The target was an ACT domain-containing protein from unclassified Elusimicrobiota, and the sequence used may represent a single domain of it. The binder was a 114-residue nanobody (VHH), numbered sequentially along its chain, as was the target.

Target sequence: MATQKKECYRTSIVFSLKDKVGALLSALKSFKKYRINLTRIVSRPDINKEWEYIFFIEIEGKKDSPNVKKALSELKSNTCSIYVLGTYPLKIV

Starting nanobody: QVQLVETGGGLVQPGGSLRLSCTASGFTVSNYWMTWYRQAPGKQRELVAVILDIDNFPNYTDSVRGRFTISRDNTKNMVYLQMNSLKPEDTAVYYCNVLGYNSWGQGTQVTVSS

Modelled complex:
Amino acid sequence: MATQKKECYRTSIVFSLKDKVGALLSALKSFKKYRINLTRIVSRPDINKEWEYIFFIEIEGKKDSPNVKKALSELKSNTCSIYVLGTYPLKIV
Amino acid sequence: QVQLVETGGGLVQPGGSLRLSCTASGFTVSNYWMTWYRQAPGKQRELVAVILDIDNFPNYTDSVRGRFTISRDNTKNMVYLQMNSLKPEDTAVYYCNVLGYNSWGQGTQVTVSS
Repeated sequence: MATQKKECYRTSIVFSLKDKVGALLSALKSFKKYRINLTRIVSRPDINKEWEYIFFIEIEGKKDSPNVKKALSELKSNTCSIYVLGTYPLKIV
Repeated sequence: QVQLVETGGGLVQPGGSLRLSCTASGFTVSNYWMTWYRQAPGKQRELVAVILDIDNFPNYTDSVRGRFTISRDNTKNMVYLQMNSLKPEDTAVYYCNVLGYNSWGQGTQVTVSS
């Protein structure tokens, strides 16, 4: 993989979780399982739900690839809500 | 209380451009992830674009990527959606919101037809 252009594409996802012990770990475990790298993660508390946080993540890969589809399916089952924004290329310099 | 007022919609020919504006009150837009959604007749409301509070990082759904640009003006507490290369499929009521918030403004109608 070091000699191959690794992941010209990124996929962005927004999801929400309850604010409890282990929630983020449980939500993200599918990415480790399917060997998908995260390139960005940020969070904010929900504006009107004091016990929920909203996360934005960027992962390597296309949303329609087999591994990413499986990871997102498992992520969905561990989240209160989820939006998969889409896949876009990155310019590699 | 949180209020969001969308303006700038209208009738435009395919290939045309529109700029939508969102005036926010009751909160500071720079502290939140701001979004645009749209809802076409008979369809569910769908997320179109988001801009994060850190670094004004924008992101888009695939259907609008490269054509739409979300931005904000923190001094005016406003959010914008620049829509270029408009298609009939973009016809919808467009809504601005804070990501995760369940209350909606009136929206602004965008109609793309020849």

The site lay mostly on the target's strands, where the nonpolar Val14, Val42, Ile54, Phe56, Tyr83 and Leu85 were accompanied by the charged Arg40 and Arg44. A loop bearing Ile47 and Asn48 adjoined it. The nanobody met this surface with all its CDRs and part of its framework.

All structures and binding effects described here were computed, and would need experiments to confirm them. Each candidate was built from, and compared with, the parent, meaning the best design up to that point. Substitutions always refer to the nanobody, and the residues they contacted belong to the target.

The first candidate, L52W/F57I/N59V, altered CDR2. Leu52 had packed on Phe56, Phe57 on Arg40 and Phe56, and Asn59 on Phe56 and Leu85 while hydrogen bonding to Ser12 and Tyr88. Predicted affinity decreased. The complex could not be modelled reliably, so the new contacts were unknown, although valine's side chain could not have kept the hydrogen bonds.

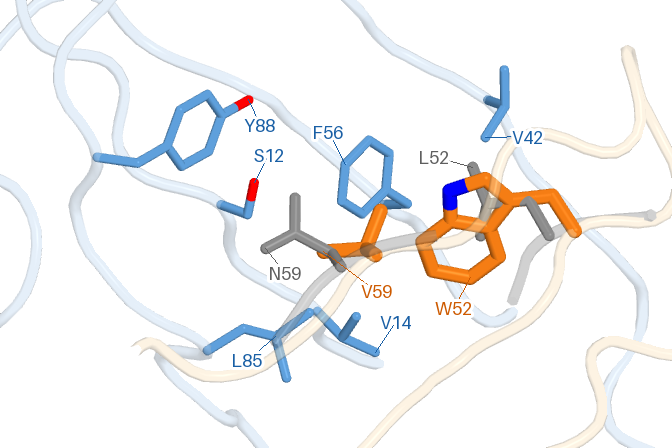
N59V and L52W near target Ser12, Phe56 and Tyr88, with old side chains gray, new ones orange and target residues blue. These views use one predicted model apiece and draw its polar contacts as dashes; the discussion ignores those that don't recur across predictions.

G100N replaced a CDR3 glycine that only grazed Asp46, Asn48 and Ile54. Predicted affinity increased, and this candidate became the parent. Asn100 hydrogen bonded to Asp46 and, through its backbone, to Asn48, while the nanobody's Asp62 gained a backbone hydrogen bond with Leu85. A polar side chain probably made use of partners that glycine had left unengaged.

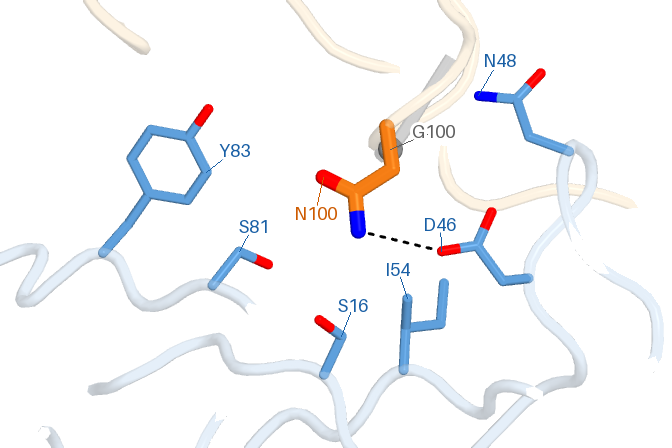
G100N with target Asp46, Asn48 and Ile54.

In Y32L/N59K, the CDR1 tyrosine had rested on Ile47, and the CDR2 asparagine had bonded to Ser12 and packed on Phe56 and Leu85. The pair lowered predicted affinity. No dependable binding geometry emerged. A long, charged lysine may have suited this partly nonpolar spot poorly, but the two effects could not be separated.

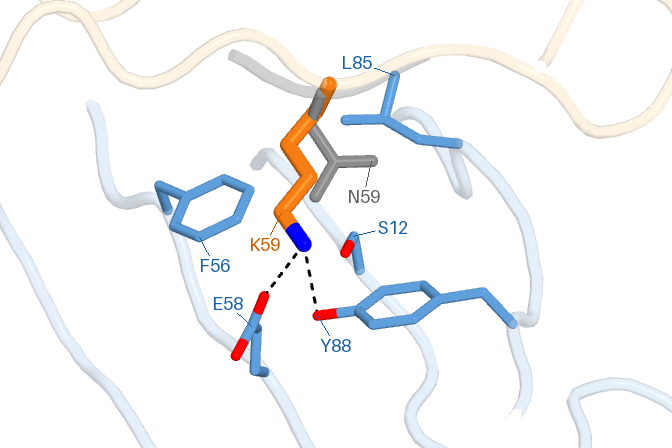
N59K with target Ser12, Phe56 and Leu85.

F57Y/L99F changed Phe57 in CDR2, which lay against Arg40 and Phe56, and Leu99 in CDR3, which lay against Val14 and Ile54. An increase in predicted affinity made this the new parent. Tyr57 kept the ring's packing and added a hydrogen bond to Glu58, Phe99 extended its reach to Tyr83, and the nanobody's Asn100 now packed on Asp46. Either substitution could have helped, since each added a contact while preserving the old ones.

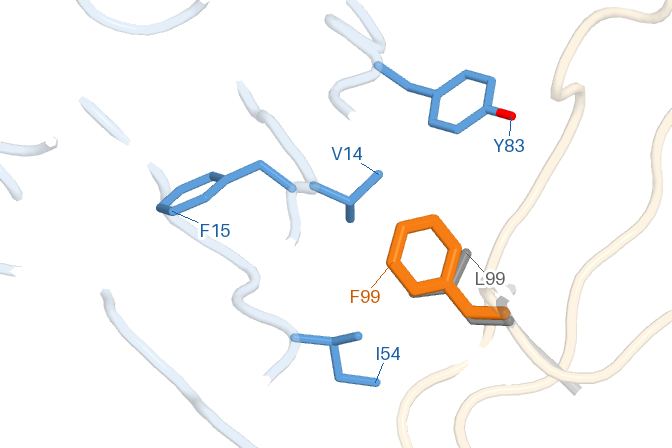
L99F with target Val14, Ile54 and Tyr83.

W33F concerned the CDR1 tryptophan that covered Val42, Ser43, Arg44, Ile54, Phe55 and Phe56. Predicted affinity was essentially unchanged, and the parent was kept. Phe33 touched the same residues, suggesting that the smaller ring sufficed. Elsewhere, the nanobody's Phe27, Phe99 and Asn100 picked up packing on Ile47, Phe15 and Ile54, respectively.

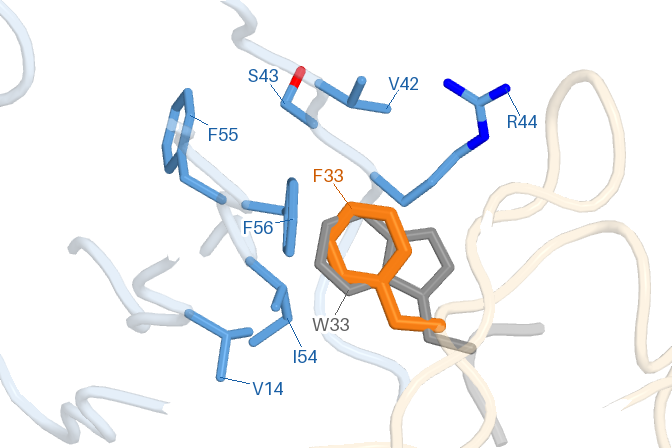
W33F with target Val42, Arg44, Ile54 and Phe56.

D53W/V98S/Y101S spanned CDR2 and CDR3. Asp53 had formed a salt bridge with Arg44, Val98 had packed on Ile47, and Tyr101 on Ile47 and Asn48. Predicted affinity fell sharply. Trp53 merely packed on Arg44, Ser98 hydrogen bonded to Asn48, and Ser101 hardly reached it. Losing both the charge pair and nonpolar cover for Ile47 may have outweighed the gains, which included a salt bridge from the nanobody's Asp55 to Arg40.

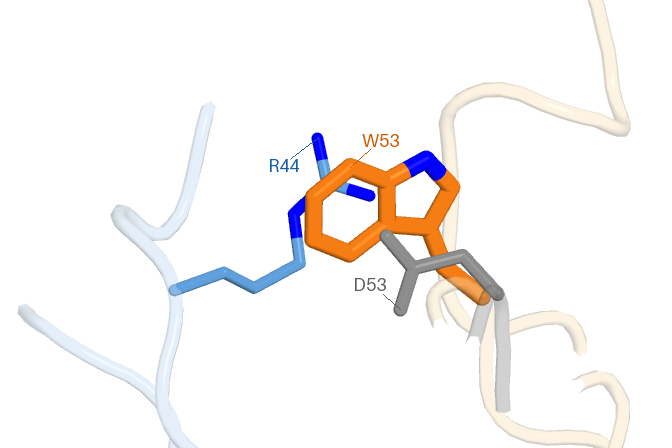
D53W with target Arg44.

L52I/Y57H/F99M replaced the leucine on Phe56, the tyrosine on Arg40, Phe56 and Glu58, and the phenylalanine on Val14, Ile54 and Tyr83. The result was a decrease in predicted affinity. Ile52 and Met99 kept their predecessors' partners, but His57 retained only Phe56. The nanobody's Asn100 also lost Asp46, and its Thr61 lost Leu85, so the cost may have been spread across the interface.

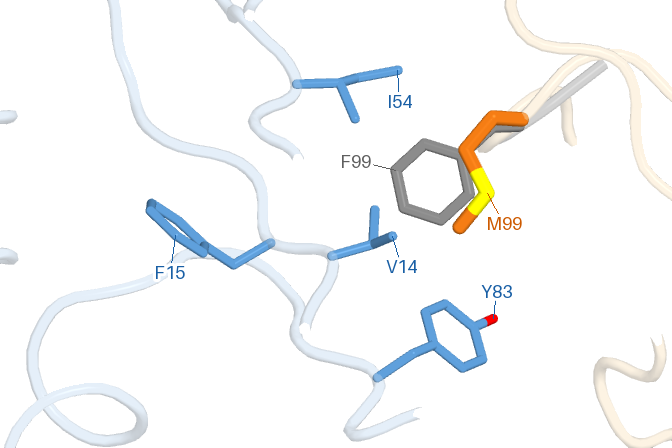
F99M with target Val14, Ile54 and Tyr83.

P58A exchanged a CDR2 proline that had no persistent contact with the target. Predicted affinity stayed about level, and the substitution was not carried forward. Ala58 made no lasting contact either, and the loop apparently did not depend on proline's rigidity there.

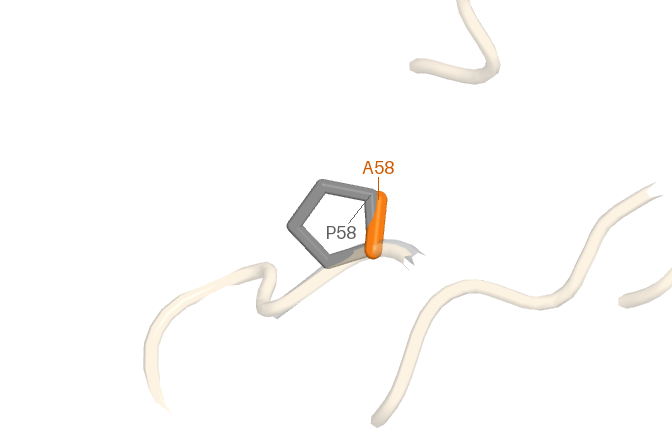
P58A, with no target residue close enough to be drawn.

D53P substituted the CDR2 aspartate that packed on Arg44 and paired with its charge. There was a large drop in predicted affinity. Pro53 scarcely touched Arg44, and the nanobody's Asn100 stopped packing on Asp46. In this parent, the salt bridge seemed to have been given up with nothing to compensate.

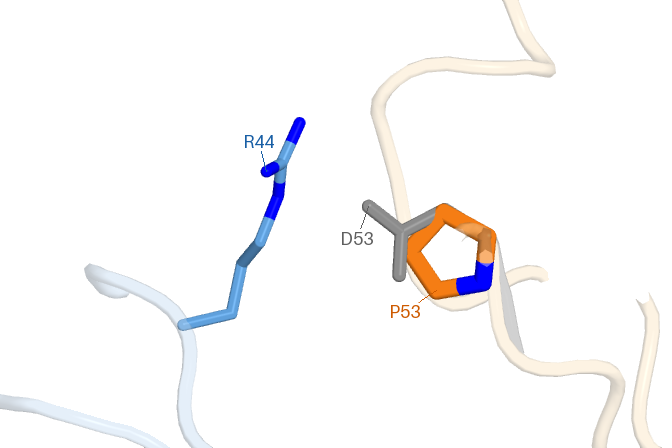
D53P with target Arg44.

L52Y was made alone, at the CDR2 leucine resting on Phe56. Predicted affinity decreased steeply. The candidate could not be placed on the target with confidence, leaving no contacts to explain the result. The space beside Phe56 may have suited a compact aliphatic side chain better than a bulky ring.

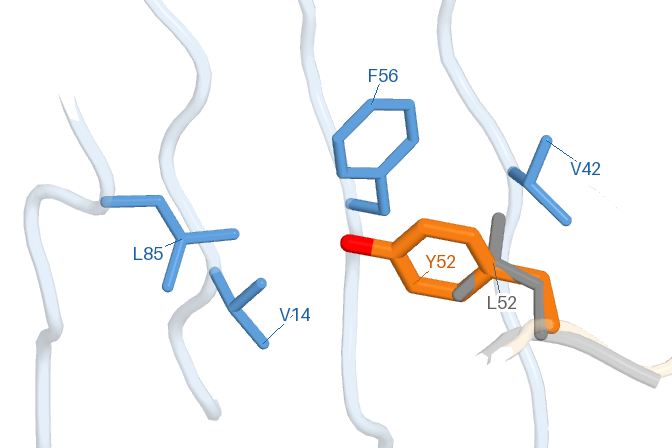
L52Y with target Val42, Phe56 and Leu85.

W33L/L52Y/F99W touched every CDR. Trp33 had spanned the target from Val42–Arg44 to Ile54–Phe56, Leu52 had met Phe56, and Phe99 had met Val14, Ile54 and Tyr83. Together the substitutions greatly reduced predicted affinity. Leu33 contacted only Val14, Tyr52 packed on Val42 and Phe56 and bonded to Arg40, and Trp99 kept the same partners, while the nanobody's Tyr37 lost Tyr83. Losing the broad aromatic contact at position 33 plausibly contributed, though L52Y had already been costly alone.

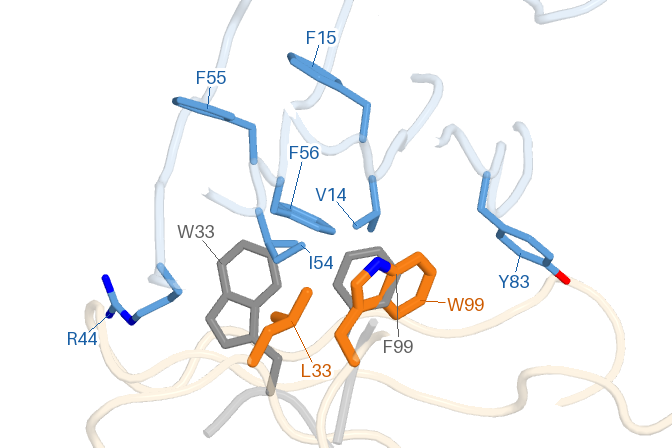
W33L and F99W with target Val14, Ile54, Phe56 and Tyr83.

D53P/Y101N replaced the aspartate paired with Arg44 and the CDR3 tyrosine lying on Ile47 and Asn48. Predicted affinity was much lower than the parent's. Pro53 packed on Arg44, and Asn101 hydrogen bonded to Asn48 but did not pack on Ile47. With Trp33 in place, now also touching Val14, the new bond apparently could not offset the lost salt bridge and loop packing.

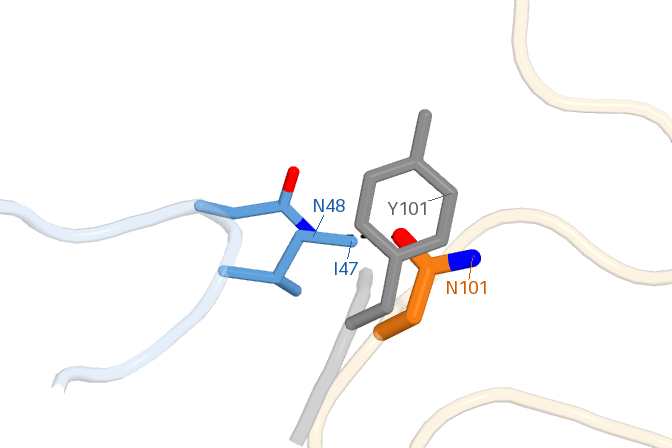
Y101N with target Ile47 and Asn48.

D53Q put a neutral amide in place of the aspartate that bridged to Arg44. This decreased predicted affinity, though less severely than proline had. Gln53 still hydrogen bonded to Arg44, which probably recovered part of what the charge pair had provided in this parent.

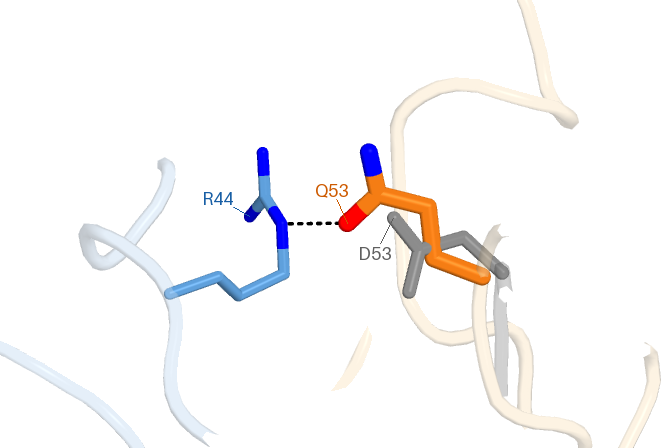
D53Q with target Arg44.

L52F/D53Y/F99W changed the leucine on Phe56, the aspartate on Arg44, and the phenylalanine on Val14, Ile54 and Tyr83. A marked decrease in predicted affinity followed. The modelled arrangement was too uncertain for contacts to be read. Every new side chain was larger, so crowding was possible, and tyrosine could not have formed the salt bridge.

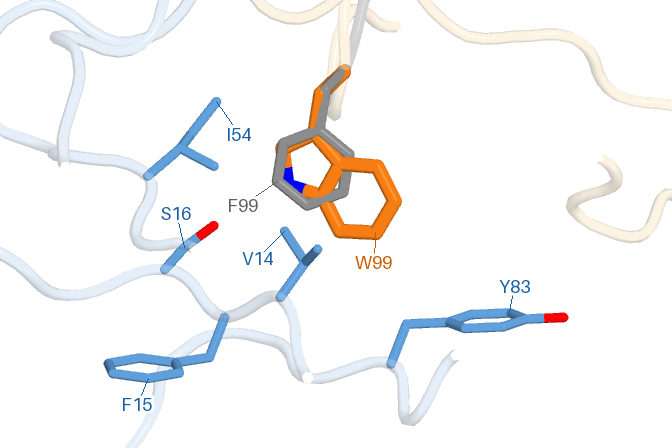
F99W with target Val14, Ile54 and Tyr83.

W33F/D53P/Y101N combined substitutions at the tryptophan covering Val42–Arg44 and Ile54–Phe56, the aspartate paired with Arg44, and the tyrosine on Ile47 and Asn48. Predicted affinity rose, and the candidate became the parent. Phe33 kept all the old partners except Phe55, Pro53 packed on Arg44, and Asn101 both bonded to Asn48 and packed on Ile47. The nanobody's Val2 and Phe27 also reached Ile47, and its Phe99 reached Phe15.

This candidate differed from D53P/Y101N only by W33F, which had been neutral alone, so the substitutions' effects depended on one another. The smaller ring may have let the nanobody settle against the Ile47 loop in a way that made the Arg44 salt bridge dispensable.

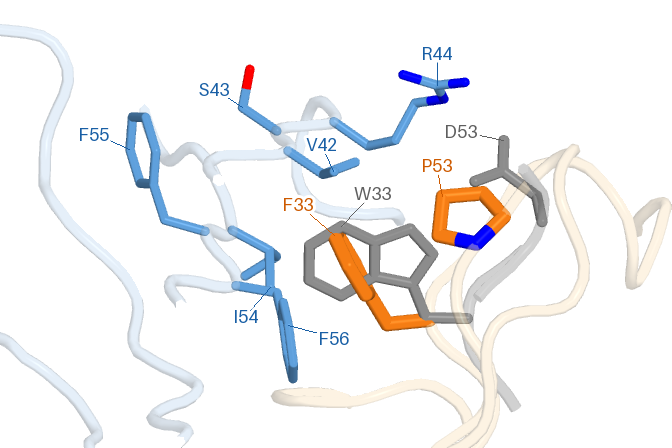
W33F and D53P with target Val42, Arg44, Ile54 and Phe56.

L52R/Y57K introduced basic residues into CDR2, where Leu52 now packed on Val42 and Phe56, and Tyr57 packed on Arg40 and Phe56 and bonded to Glu58. Predicted affinity dropped substantially. Arg52 still touched Phe56 but sat close to the like-charged Arg40, and Lys57 found no stable partner. The nanobody's Asn59 also lost its bond to Tyr88. Repulsion and the missing ring were likely contributors.

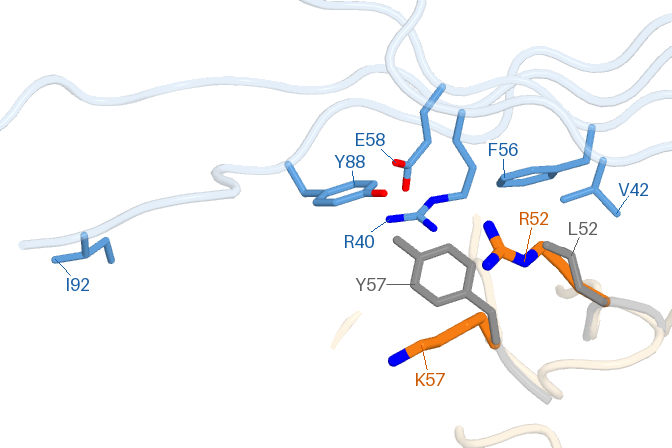
L52R and Y57K with target Arg40, Phe56 and Glu58.

F33I/L52Y/Y57D altered the parent's residues around Phe56. Besides touching it, Phe33 had contacted Val42–Arg44 and Ile54, Leu52 had contacted Val42, and Tyr57 had contacted Arg40 and Glu58. The combination caused a large decrease in predicted affinity. No trustworthy model of the complex was obtained. Removing two rings while enlarging position 52 may have spoiled the fit over this patch.

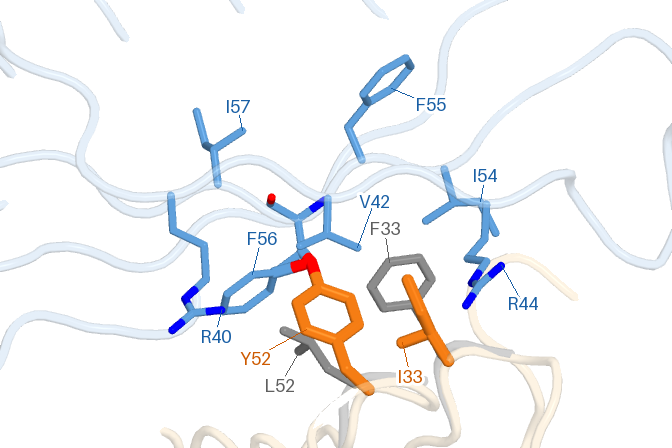
F33I and L52Y with target Val42, Ile54 and Phe56.

Y32V/Y57H/N102V replaced the CDR1 tyrosine on Ile47, the CDR2 tyrosine on Arg40, Phe56 and Glu58, and a CDR3 asparagine that only brushed Lys49. Predicted affinity went down. Val32 still packed on Ile47 and Val102 stayed marginal, while His57 kept the packing but not the Glu58 bond. The nanobody's Val2 and Asn101 lost Ile47, and these losses together may have outweighed new contacts from its Asn31 and Ile54 to Arg44.

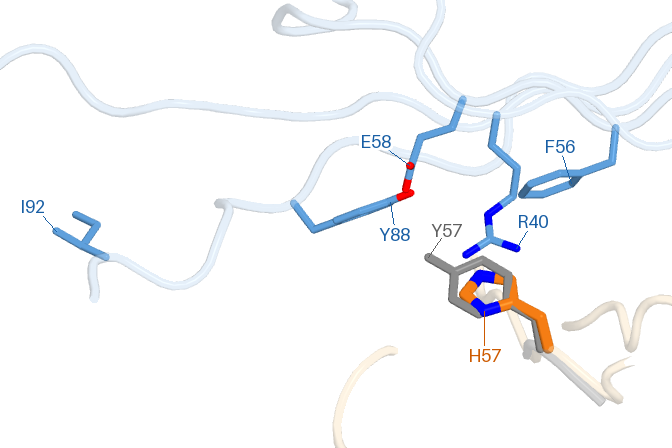
Y57H with target Arg40, Phe56 and Glu58.

N31D/I54N changed the nanobody's Asn31 in CDR1 and its Ile54 in CDR2, both at the fringe of Arg44. Predicted affinity showed no appreciable change, and the parent stayed. Asp31 formed no salt bridge, and Asn54 only skimmed Val42 and Arg44. Both positions were probably too peripheral for these substitutions to matter.

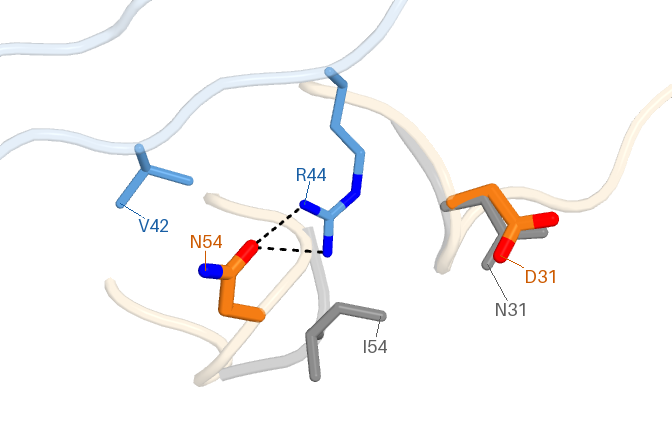
I54N and N31D with target Val42 and Arg44.

The best design overall was the W33F/D53P/Y101N candidate, which differed from the starting nanobody by W33F/D53P/F57Y/L99F/G100N/Y101N. Its predicted affinity was far higher than at the start, and its modelled interface was moderately confident.

Final nanobody: QVQLVETGGGLVQPGGSLRLSCTASGFTVSNYFMTWYRQAPGKQRELVAVILPIDNYPNYTDSVRGRFTISRDNTKNMVYLQMNSLKPEDTAVYYCNVFNNNSWGQGTQVTVSS

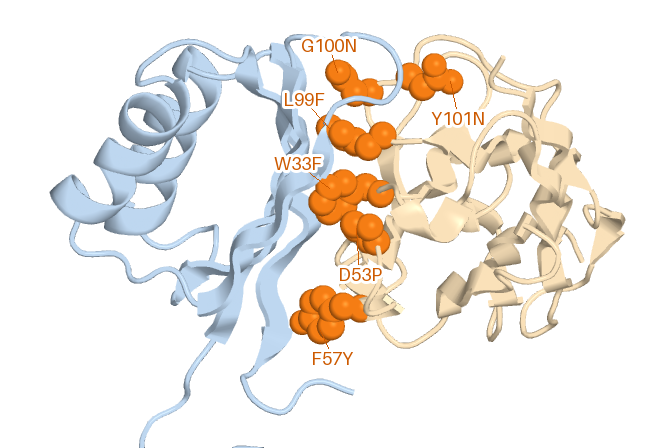
The whole final complex, with the target pale blue, the nanobody pale orange and side chains that differ from the start as orange spheres.

On the target's strands, the predictions favored an aromatic residue at nanobody position 33, over Val42, Ile54 and Phe56, with leucine beside it at 52. They favored tyrosine at 57, whose ring covered Arg40 and Phe56 and whose hydroxyl could reach Glu58, and phenylalanine at 99, against Val14, Ile54 and Tyr83. The nanobody's Asp55 paired with Arg40, and its Asn59 bonded to Ser12 and Tyr88. The framework, never varied, contributed Tyr37, Leu47 and Thr61 against Tyr83 and Leu85, Asp62 against Lys63, and Arg65 against Tyr88.

At the target's loop, the predictions favored small polar side chains alongside nonpolar cover for Ile47. The nanobody's Asn100 ultimately bonded to Asp46, Glu52 and Ser81, its Asn101 bonded to Asn48, and its Val2, Phe27, Tyr32 and Val98 packed on Ile47. Position 53 depended on context: aspartate facing Arg44 was preferred with Trp33, while proline was favored only in the company of both Phe33 and Asn101.

The predictions argued against a bulky ring at 52, positive charge near Arg40 and giving up the aromatic ring at 33, although the last two were seen only in combinations. They showed little to gain from the substitutions tried at nanobody positions 31, 54 and 58.